An antibody binding this site on a RING-type E3 ubiquitin transferase from Eumetazoa had to accommodate an uneven mix of chemistry. Loops rich in cysteine and small nonpolar residues lay beside a helical stretch, and arginines in both regions combined a long, greasy stem with a charged tip. The problem was to cover the nonpolar surface without stranding polar groups away from water.

The target sequence was: MGSLSLGPKFLNKVEEVFLCICCQEVVFQPITTECQHNVCRECLQRSFRAEVYTCPACRHDLGKNYSMSVNKPLQDILTQLFPGYSNGR

The starting antibody Fv was: VH: EVQLQESGPGLVKPGGSLSLSCAASGFTFSNYGMSWVRQTPERGLEWVAYINADGSYTYAPSTVKGRFTVSRDNAKNTLYLQMNSLTSEDTAVYYCAASPAKDATRIEYWGQGTLVTVSS VL: DIQMTQSPASLSASVGDRVTITCRASENVYKLFAWYQQKPGKSPKLLVYNARKLHEGVPSRFSGSGSGTDFSLTISSLQPEDFATYYCQHSFPGPITFGSGTKLEIK

Computed backbone of the complex, before any changes:
Amino acid sequence: MGSLSLGPKFLNKVEEVFLCICCQEVVFQPITTECQHNVCRECLQRSFRAEVYTCPACRHDLGKNYSMSVNKPLQDILTQLFPGYSNGR
Amino acid sequence: EVQLQESGPGLVKPGGSLSLSCAASGFTFSNYGMSWVRQTPERGLEWVAYINADGSYTYAPSTVKGRFTVSRDNAKNTLYLQMNSLTSEDTAVYYCAASPAKDATRIEYWGQGTLVTVSS
Amino acid sequence: DIQMTQSPASLSASVGDRVTITCRASENVYKLFAWYQQKPGKSPKLLVYNARKLHEGVPSRFSGSGSGTDFSLTISSLQPEDFATYYCQHSFPGPITFGSGTKLEIK
């Protein structure tokens, strides 16, 4: 595994693509919804605890029993690109 | 130019019903979630109905649940609100409102509003 | 249910002043927060969304800040056309709710 050697401008664009719609931080433990939005698992869990079972971004119905499976390949890539970005999360 | 045009004003007696419509133009209607928001000087802005872009999810708060039904016709670019069992507390200006389907956290477009008066 | 406390209810200021309006949510709403301007006789108009993002066409003298529970809207140099009522709004986790409004009068 090699470190990615990318300029700051490119990394800023990558960071923008992977913001959580709820907290507006780079997504941590990403849930990639079936409507193709990335949301932090904690943000989506909080919505479900409030009995709102829709995608926070587009309000597509996910259903009460929607699987909260973390997109591990995405989490791994983000951790590699932004070491330590999730500190305190 | 984006336009949201609510149906004209309505006067209804308590217990009556009224249907509102909102004609949309200048944007791709099926890419937007739609809301009805009402306003009075006393209560301010109140979100009273929502329907997502494909119509698979609707919402109404408890103050109007069971009495108000929101629907949409994406082929006709039209949003609807059926209001039943109206009381004087439903008197307000009603706005048609649009949020991007990919970011429903904000209301991007508003109609001019239509006055609904519920009075004996 | 999340309650919004908007302050002040009204204020007067002079052209050129820096004005800040605040809104507090009773629970964490992250950055799912917006500000609207409404002039008399007109419908609301979006100013700021996602707490800090300026909507297309809004003058740069407007800015939003905050996250979690405490949010503010700042007008850095007040102009005569900024006379209006301002409303905050949250949309997380569920239904949209609005603040009670702040009426801004220009002296």

Structures and outcomes alike were computed rather than measured, so every effect on binding should be read as a prediction. Numbering runs sequentially along each chain, with H: and L: marking the antibody's heavy and light chains; residues without a prefix belong to the target. At the outset, the heavy chain gathered around Arg59, while CDR-L1 and CDR-L3 covered Cys22 and the helix bearing Arg46. Each step was made on the current lead, initially the starting Fv, and compared with it.

Step 1 introduced L:p.Asn28Trp in CDR-L1, and predicted affinity was lower. The backbone of L:Asn28 had formed a hydrogen bond with Arg46. The variant could not be placed reliably on the target, leaving the cause unclear, and the mutation was dropped.

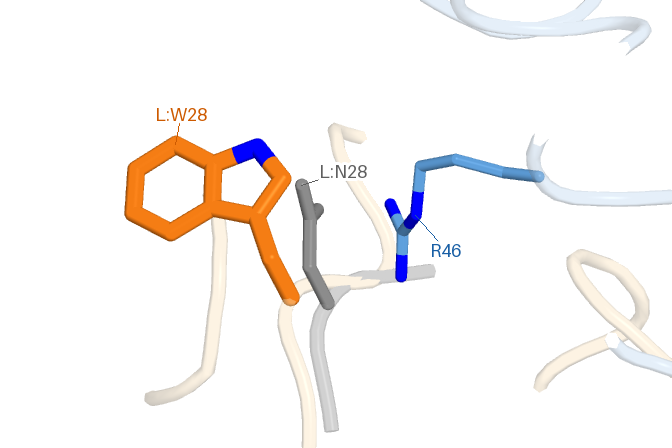
L:p.Asn28Trp is shown beside Arg46, with the old side chain in gray, the new one in orange and the target in blue. Each close-up shows one of several predicted models, with close polar atoms joined by dashes; the description keeps to bonds found in a majority of the models.

In step 2, H:p.Asp103Glu in CDR-H3 gave higher predicted affinity. The aspartate had only grazed Ile21 and Ala57, whereas the glutamate rested against Ile21. With the charge unchanged, the extra methylene probably supplied the reach to meet this nonpolar side chain. The variant became the current lead.

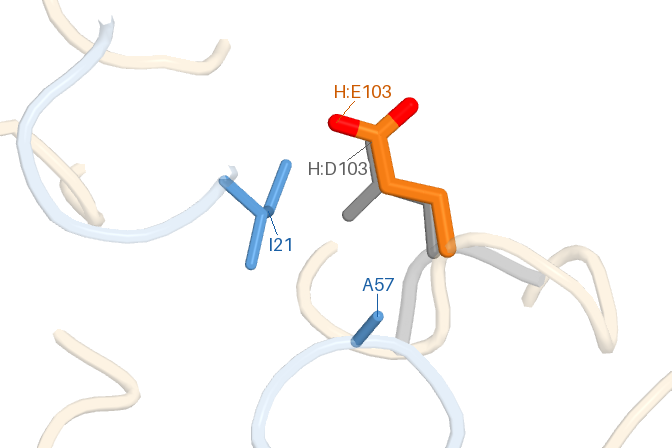
H:p.Asp103Glu is shown with Ile21 and Ala57.

Step 3 combined H:p.Tyr50Phe in CDR-H2 with L:p.Gly94Val in CDR-L3; predicted affinity was much lower. H:Tyr50 had lain against Arg59, and L:Gly94 had been at the fringe of Val52 and Arg59. No dependable complex emerged. Losing the hydroxyl or restricting a flexible glycine position might each have been responsible, and neither mutation was kept.

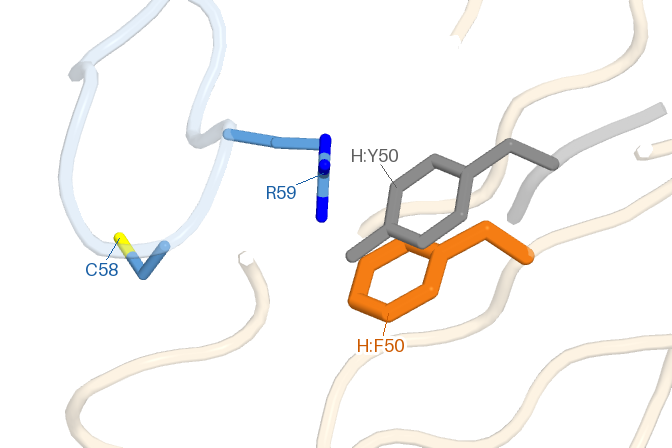
H:p.Tyr50Phe is shown with Cys58 and Arg59.

Step 4 paired the reversion H:p.Glu103Asp with L:p.Tyr30Trp in CDR-L1, leaving predicted affinity essentially unchanged. The aspartate drew back from Ile21, while the tryptophan retained the tyrosine's contacts with Cys22, Cys23 and Cys43 and added Arg46. L:Glu27 lost its salt bridge to Arg46, and L:Phe92 shifted from Cys22 and Arg46 toward Val52. Gains and losses may have cancelled, and the current lead stood.

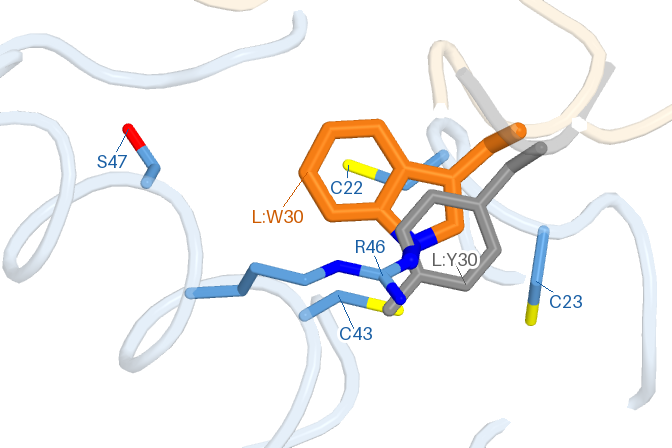
L:p.Tyr30Trp is shown with Cys22, Cys23, Cys43, Arg46 and Ser47.

With L:p.Leu32Tyr in CDR-L1 and L:p.Ser91Arg in CDR-L3, step 5 produced much lower predicted affinity. The leucine had covered Ile21 and Cys22, and the serine's backbone had hydrogen-bonded to Arg59. The variant's binding mode was uncertain. Crowding by the larger side chains, or a new positive charge near Arg59, could have explained the loss, and both mutations were discarded.

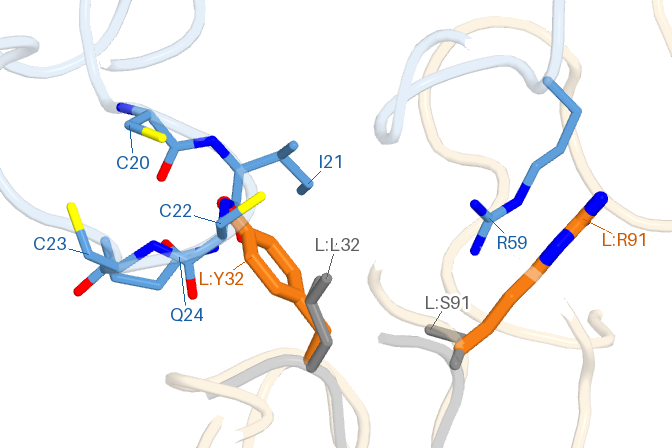
L:p.Leu32Tyr and L:p.Ser91Arg are laid onto the earlier design's pose, near Ile21, Cys22 and Arg59.

Step 6 brought together L:p.Asn28Trp and L:p.Pro93Val, and predicted affinity was higher. The tryptophan lay against Arg46 in place of the former backbone hydrogen bond, while the valine in CDR-L3 met Ser47, Ala50 and Val52 just as the proline had. L:Tyr30 gained a hydrogen bond to Arg46, although the L:Glu27 salt bridge and the contact of L:Phe92 with Cys22 were lost. Since the tryptophan alone had been unfavorable, replacing the rigid proline may have helped accommodate it, but the valine was not tested separately. Both mutations entered the current lead.

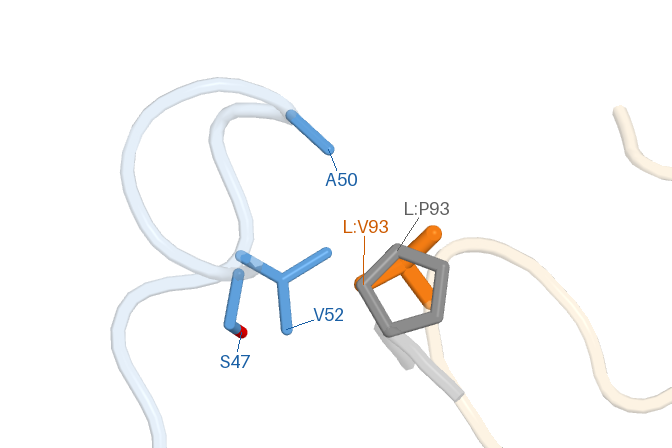
L:p.Pro93Val is shown with Ser47, Ala50 and Val52.

In step 7, H:p.Ala101Glu in CDR-H3 left predicted affinity much lower. The alanine had made only marginal contact with Cys58, and the variant yielded no trustworthy complex. The contacts did not explain so large a loss, though the loop may have needed a small residue to hold its shape. Alanine was retained.

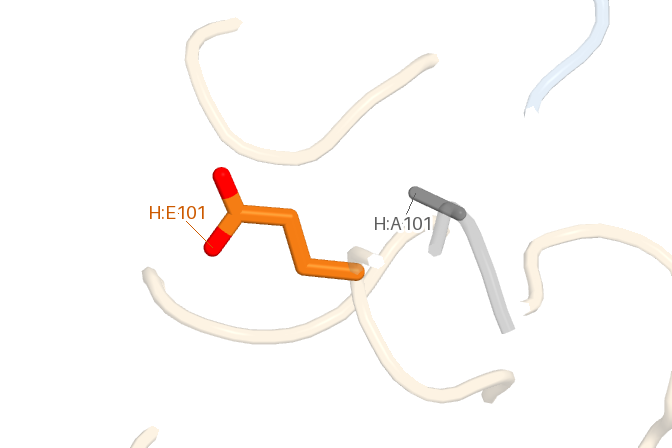
H:p.Ala101Glu is shown with no target residue close enough to be drawn.

Step 8 combined H:p.Tyr57Leu in CDR-H2 with H:p.Ala101Leu, for which predicted affinity was also much lower. The tyrosine had spanned Thr54, Arg59 and Asp61, while the alanine had skimmed Cys58. The modeled complex was unreliable. The result fitted a size limit at H:101, but loss of the aromatic ring could also have contributed, and the pair was set aside.

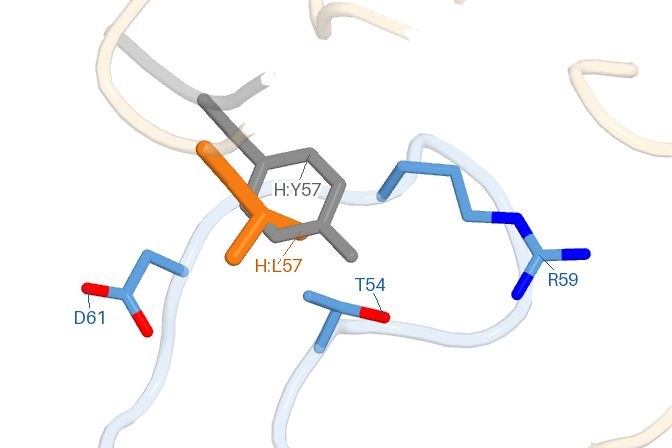
H:p.Tyr57Leu is shown with Thr54, Arg59 and Asp61.

Step 9 introduced L:p.Tyr30Phe, and predicted affinity was much higher. Removing the hydroxyl gave up a hydrogen bond to Arg46 and contact with Cys23, but the ring stayed against Cys22, Cys43 and Arg46 and reached Ser47. L:Phe92 moved from Arg46 onto Ala50 and Val52, while L:Leu32 left Cys22 and H:Tyr57 left Thr54. A plain nonpolar ring probably seated better between the cysteines and the helix, with no hydroxyl to strip of water. This variant became the current lead.

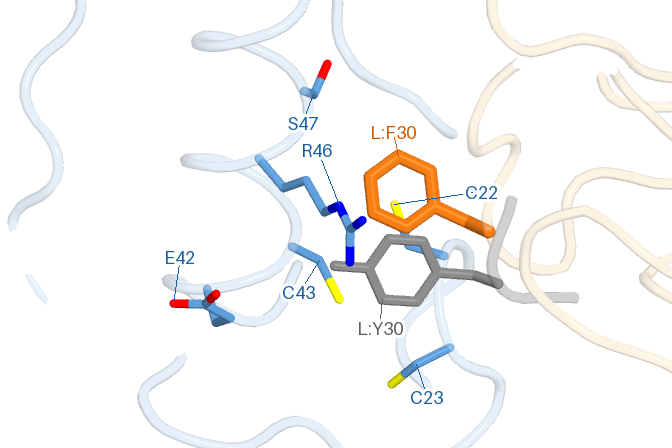
L:p.Tyr30Phe is shown with Cys22, Cys23, Cys43, Arg46 and Ser47.

The reversion L:p.Trp28Asn in step 10 resulted in much lower predicted affinity. The asparagine scarcely reached Arg46, and the preceding rearrangement was partly undone: L:Phe30 lost Ser47, and L:Phe92 lost Ala50 and Val52. Regained contacts with Thr54, Cys22 and Ser47 from other residues did not compensate. The indole, a good partner for arginine, appeared to support this arrangement even though it had been unfavorable in the starting Fv. Tryptophan stayed.

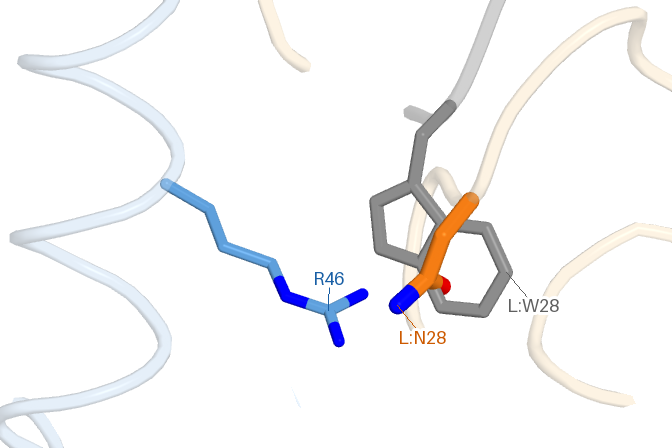
L:p.Trp28Asn is shown beside Arg46.

Step 11 changed CDR-H3 through H:p.Ala104Asn and H:p.Thr105Leu; predicted affinity was lower. The alanine's backbone had hydrogen-bonded to the backbone of Ala57 and to Arg59, and the threonine had touched Ile21. In the variant, the asparagine met Ile21 and the leucine met Arg59. Those hydrogen bonds disappeared, along with the contact between H:Glu103 and Ile21, suggesting that the loop had shifted. Neither mutation was carried forward.

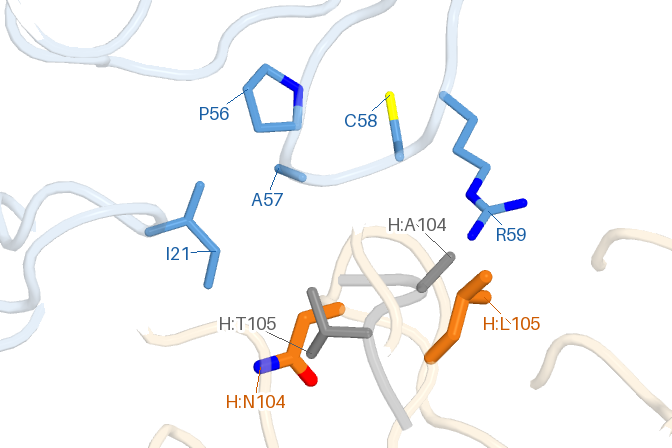
H:p.Ala104Asn and H:p.Thr105Leu are shown with Ile21, Ala57, Cys58 and Arg59.

Step 12 tested H:p.Glu103Asp alone, and predicted affinity was lower. The shorter side chain again only brushed Ile21 and Ala57, although L:Leu32 regained Cys22. This agreed with step 2 and hinted that the tryptophan in step 4 had offset a similar cost. Glutamate was kept.

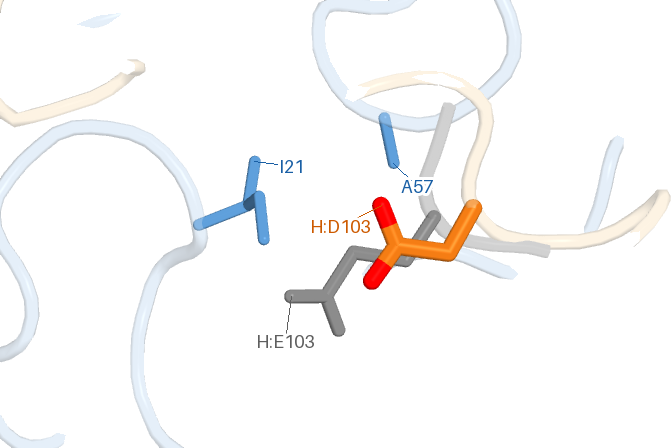
H:p.Glu103Asp is shown with Ile21 and Ala57.

For H:p.Lys102Leu with H:p.Ala104Tyr in step 13, predicted affinity was much lower. The leucine preserved the backbone hydrogen bond to His37 and also leaned against that residue. The tyrosine kept the backbone pairing with Ala57, contacted Cys58 and Arg59, and hydrogen-bonded to the latter. These contacts did not account for the loss; strain from the bulky ring or removal of the lysine's charge remained possible causes. The current lead was unchanged.

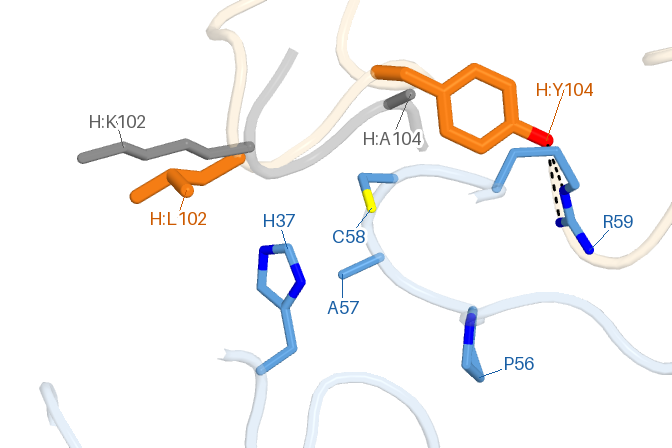
H:p.Lys102Leu and H:p.Ala104Tyr are shown with His37, Ala57, Cys58 and Arg59.

Step 14 joined H:p.Ala101Lys to L:p.Phe30Trp and gave much lower predicted affinity. The lysine made only glancing contact with Ala57 and Cys58, while the larger ring reached Cys23 and Glu42 but left Ser47. Enlarging H:101 had again accompanied a loss, though the tryptophan may also have fitted less well than phenylalanine. Both were dropped.

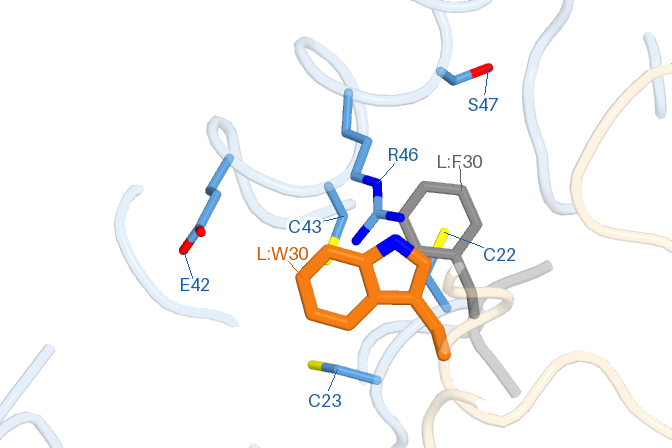
L:p.Phe30Trp is shown with Cys22, Cys23, Glu42, Cys43, Arg46 and Ser47.

In step 15, H:p.Tyr57Lys and the CDR-L2 mutation L:p.Lys53Gln left predicted affinity about the same. The tyrosine, by then resting on His60, gave way to a lysine that just reached Asp61. The glutamine remained at the edge of Gln24 and lost the lysine's faint contact with Leu19. Both positions seemed peripheral in this lead, although opposing effects could not be excluded, and the pair was not adopted.

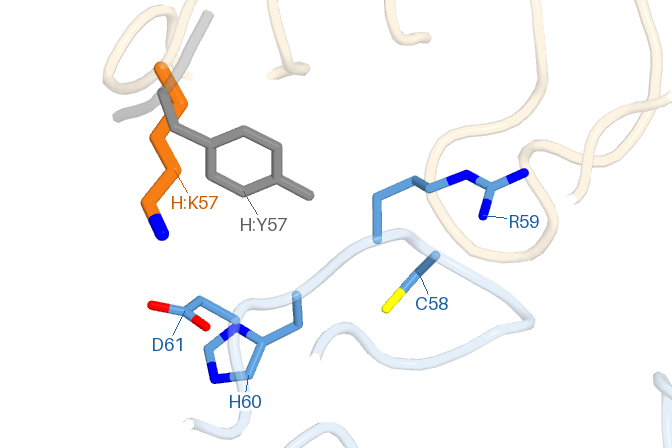
H:p.Tyr57Lys is shown with Cys58, Arg59, His60 and Asp61.

Step 16 combined H:p.Lys102Tyr with L:p.Phe92Ile, and predicted affinity was much lower. The lysine's backbone had bonded to His37, and the phenylalanine had covered Ser47, Ala50 and Val52. No credible binding mode was obtained. Isoleucine may have covered that patch poorly, but replacement of H:Lys102 had also accompanied the loss in step 13. Neither mutation was kept.

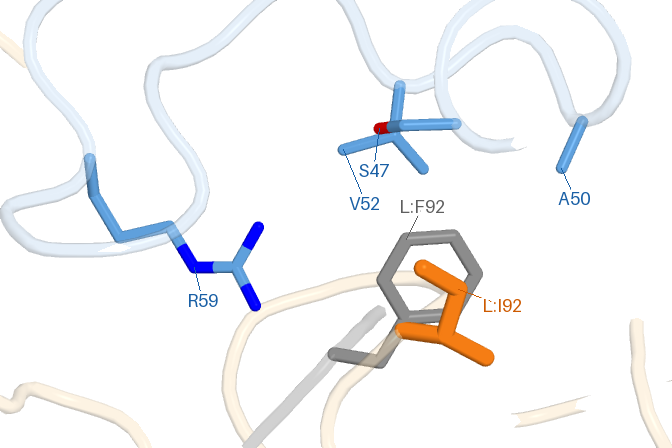
L:p.Phe92Ile is shown with Ser47, Ala50, Val52 and Arg59.

The best design overall was that of step 9, carrying H:p.Asp103Glu, L:p.Asn28Trp, L:p.Tyr30Phe and L:p.Pro93Val. Its interface was modeled with confidence, and its predicted affinity was much higher than that of the starting Fv.

Its sequence was: VH: EVQLQESGPGLVKPGGSLSLSCAASGFTFSNYGMSWVRQTPERGLEWVAYINADGSYTYAPSTVKGRFTVSRDNAKNTLYLQMNSLTSEDTAVYYCAASPAKEATRIEYWGQGTLVTVSS VL: DIQMTQSPASLSASVGDRVTITCRASEWVFKLFAWYQQKPGKSPKLLVYNARKLHEGVPSRFSGSGSGTDFSLTISSLQPEDFATYYCQHSFVGPITFGSGTKLEIK

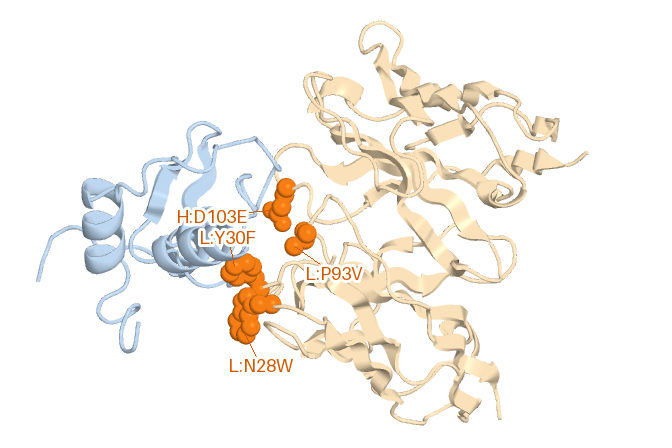
The whole final complex is shown with the target in pale blue, the binder in pale orange and the side chains that differ from the start as orange spheres.

Overall, the predictions favored aromatic coverage of the target's helix and neighboring cysteines. Phenylalanine at L:30 suited the surface formed by Cys22, Cys43, Arg46 and Ser47, and tryptophan at L:28 suited Arg46 when L:Val93 and L:Phe30 were present. Alongside them, L:Phe92 covered Ser47, Ala50 and Val52. At Ile21, the longer glutamate was preferred to aspartate at H:103.

The favored design also held the target through backbone hydrogen bonds, from H:Lys102 to His37, H:Ala104 to Ala57 and Arg59, L:Lys31 to Cys22, and L:Ser91 and L:Pro95 to Arg59. The predictions argued for keeping H:101 small and, on the weaker evidence of paired mutations, for retaining H:Lys102 and L:Phe92 and avoiding added bulk at H:104, L:32, L:91 and L:94. They did not reward extra contacts or hydrogen bonds for their own sake, and instead favored well-fitted rings beside an undisturbed set of backbone bonds.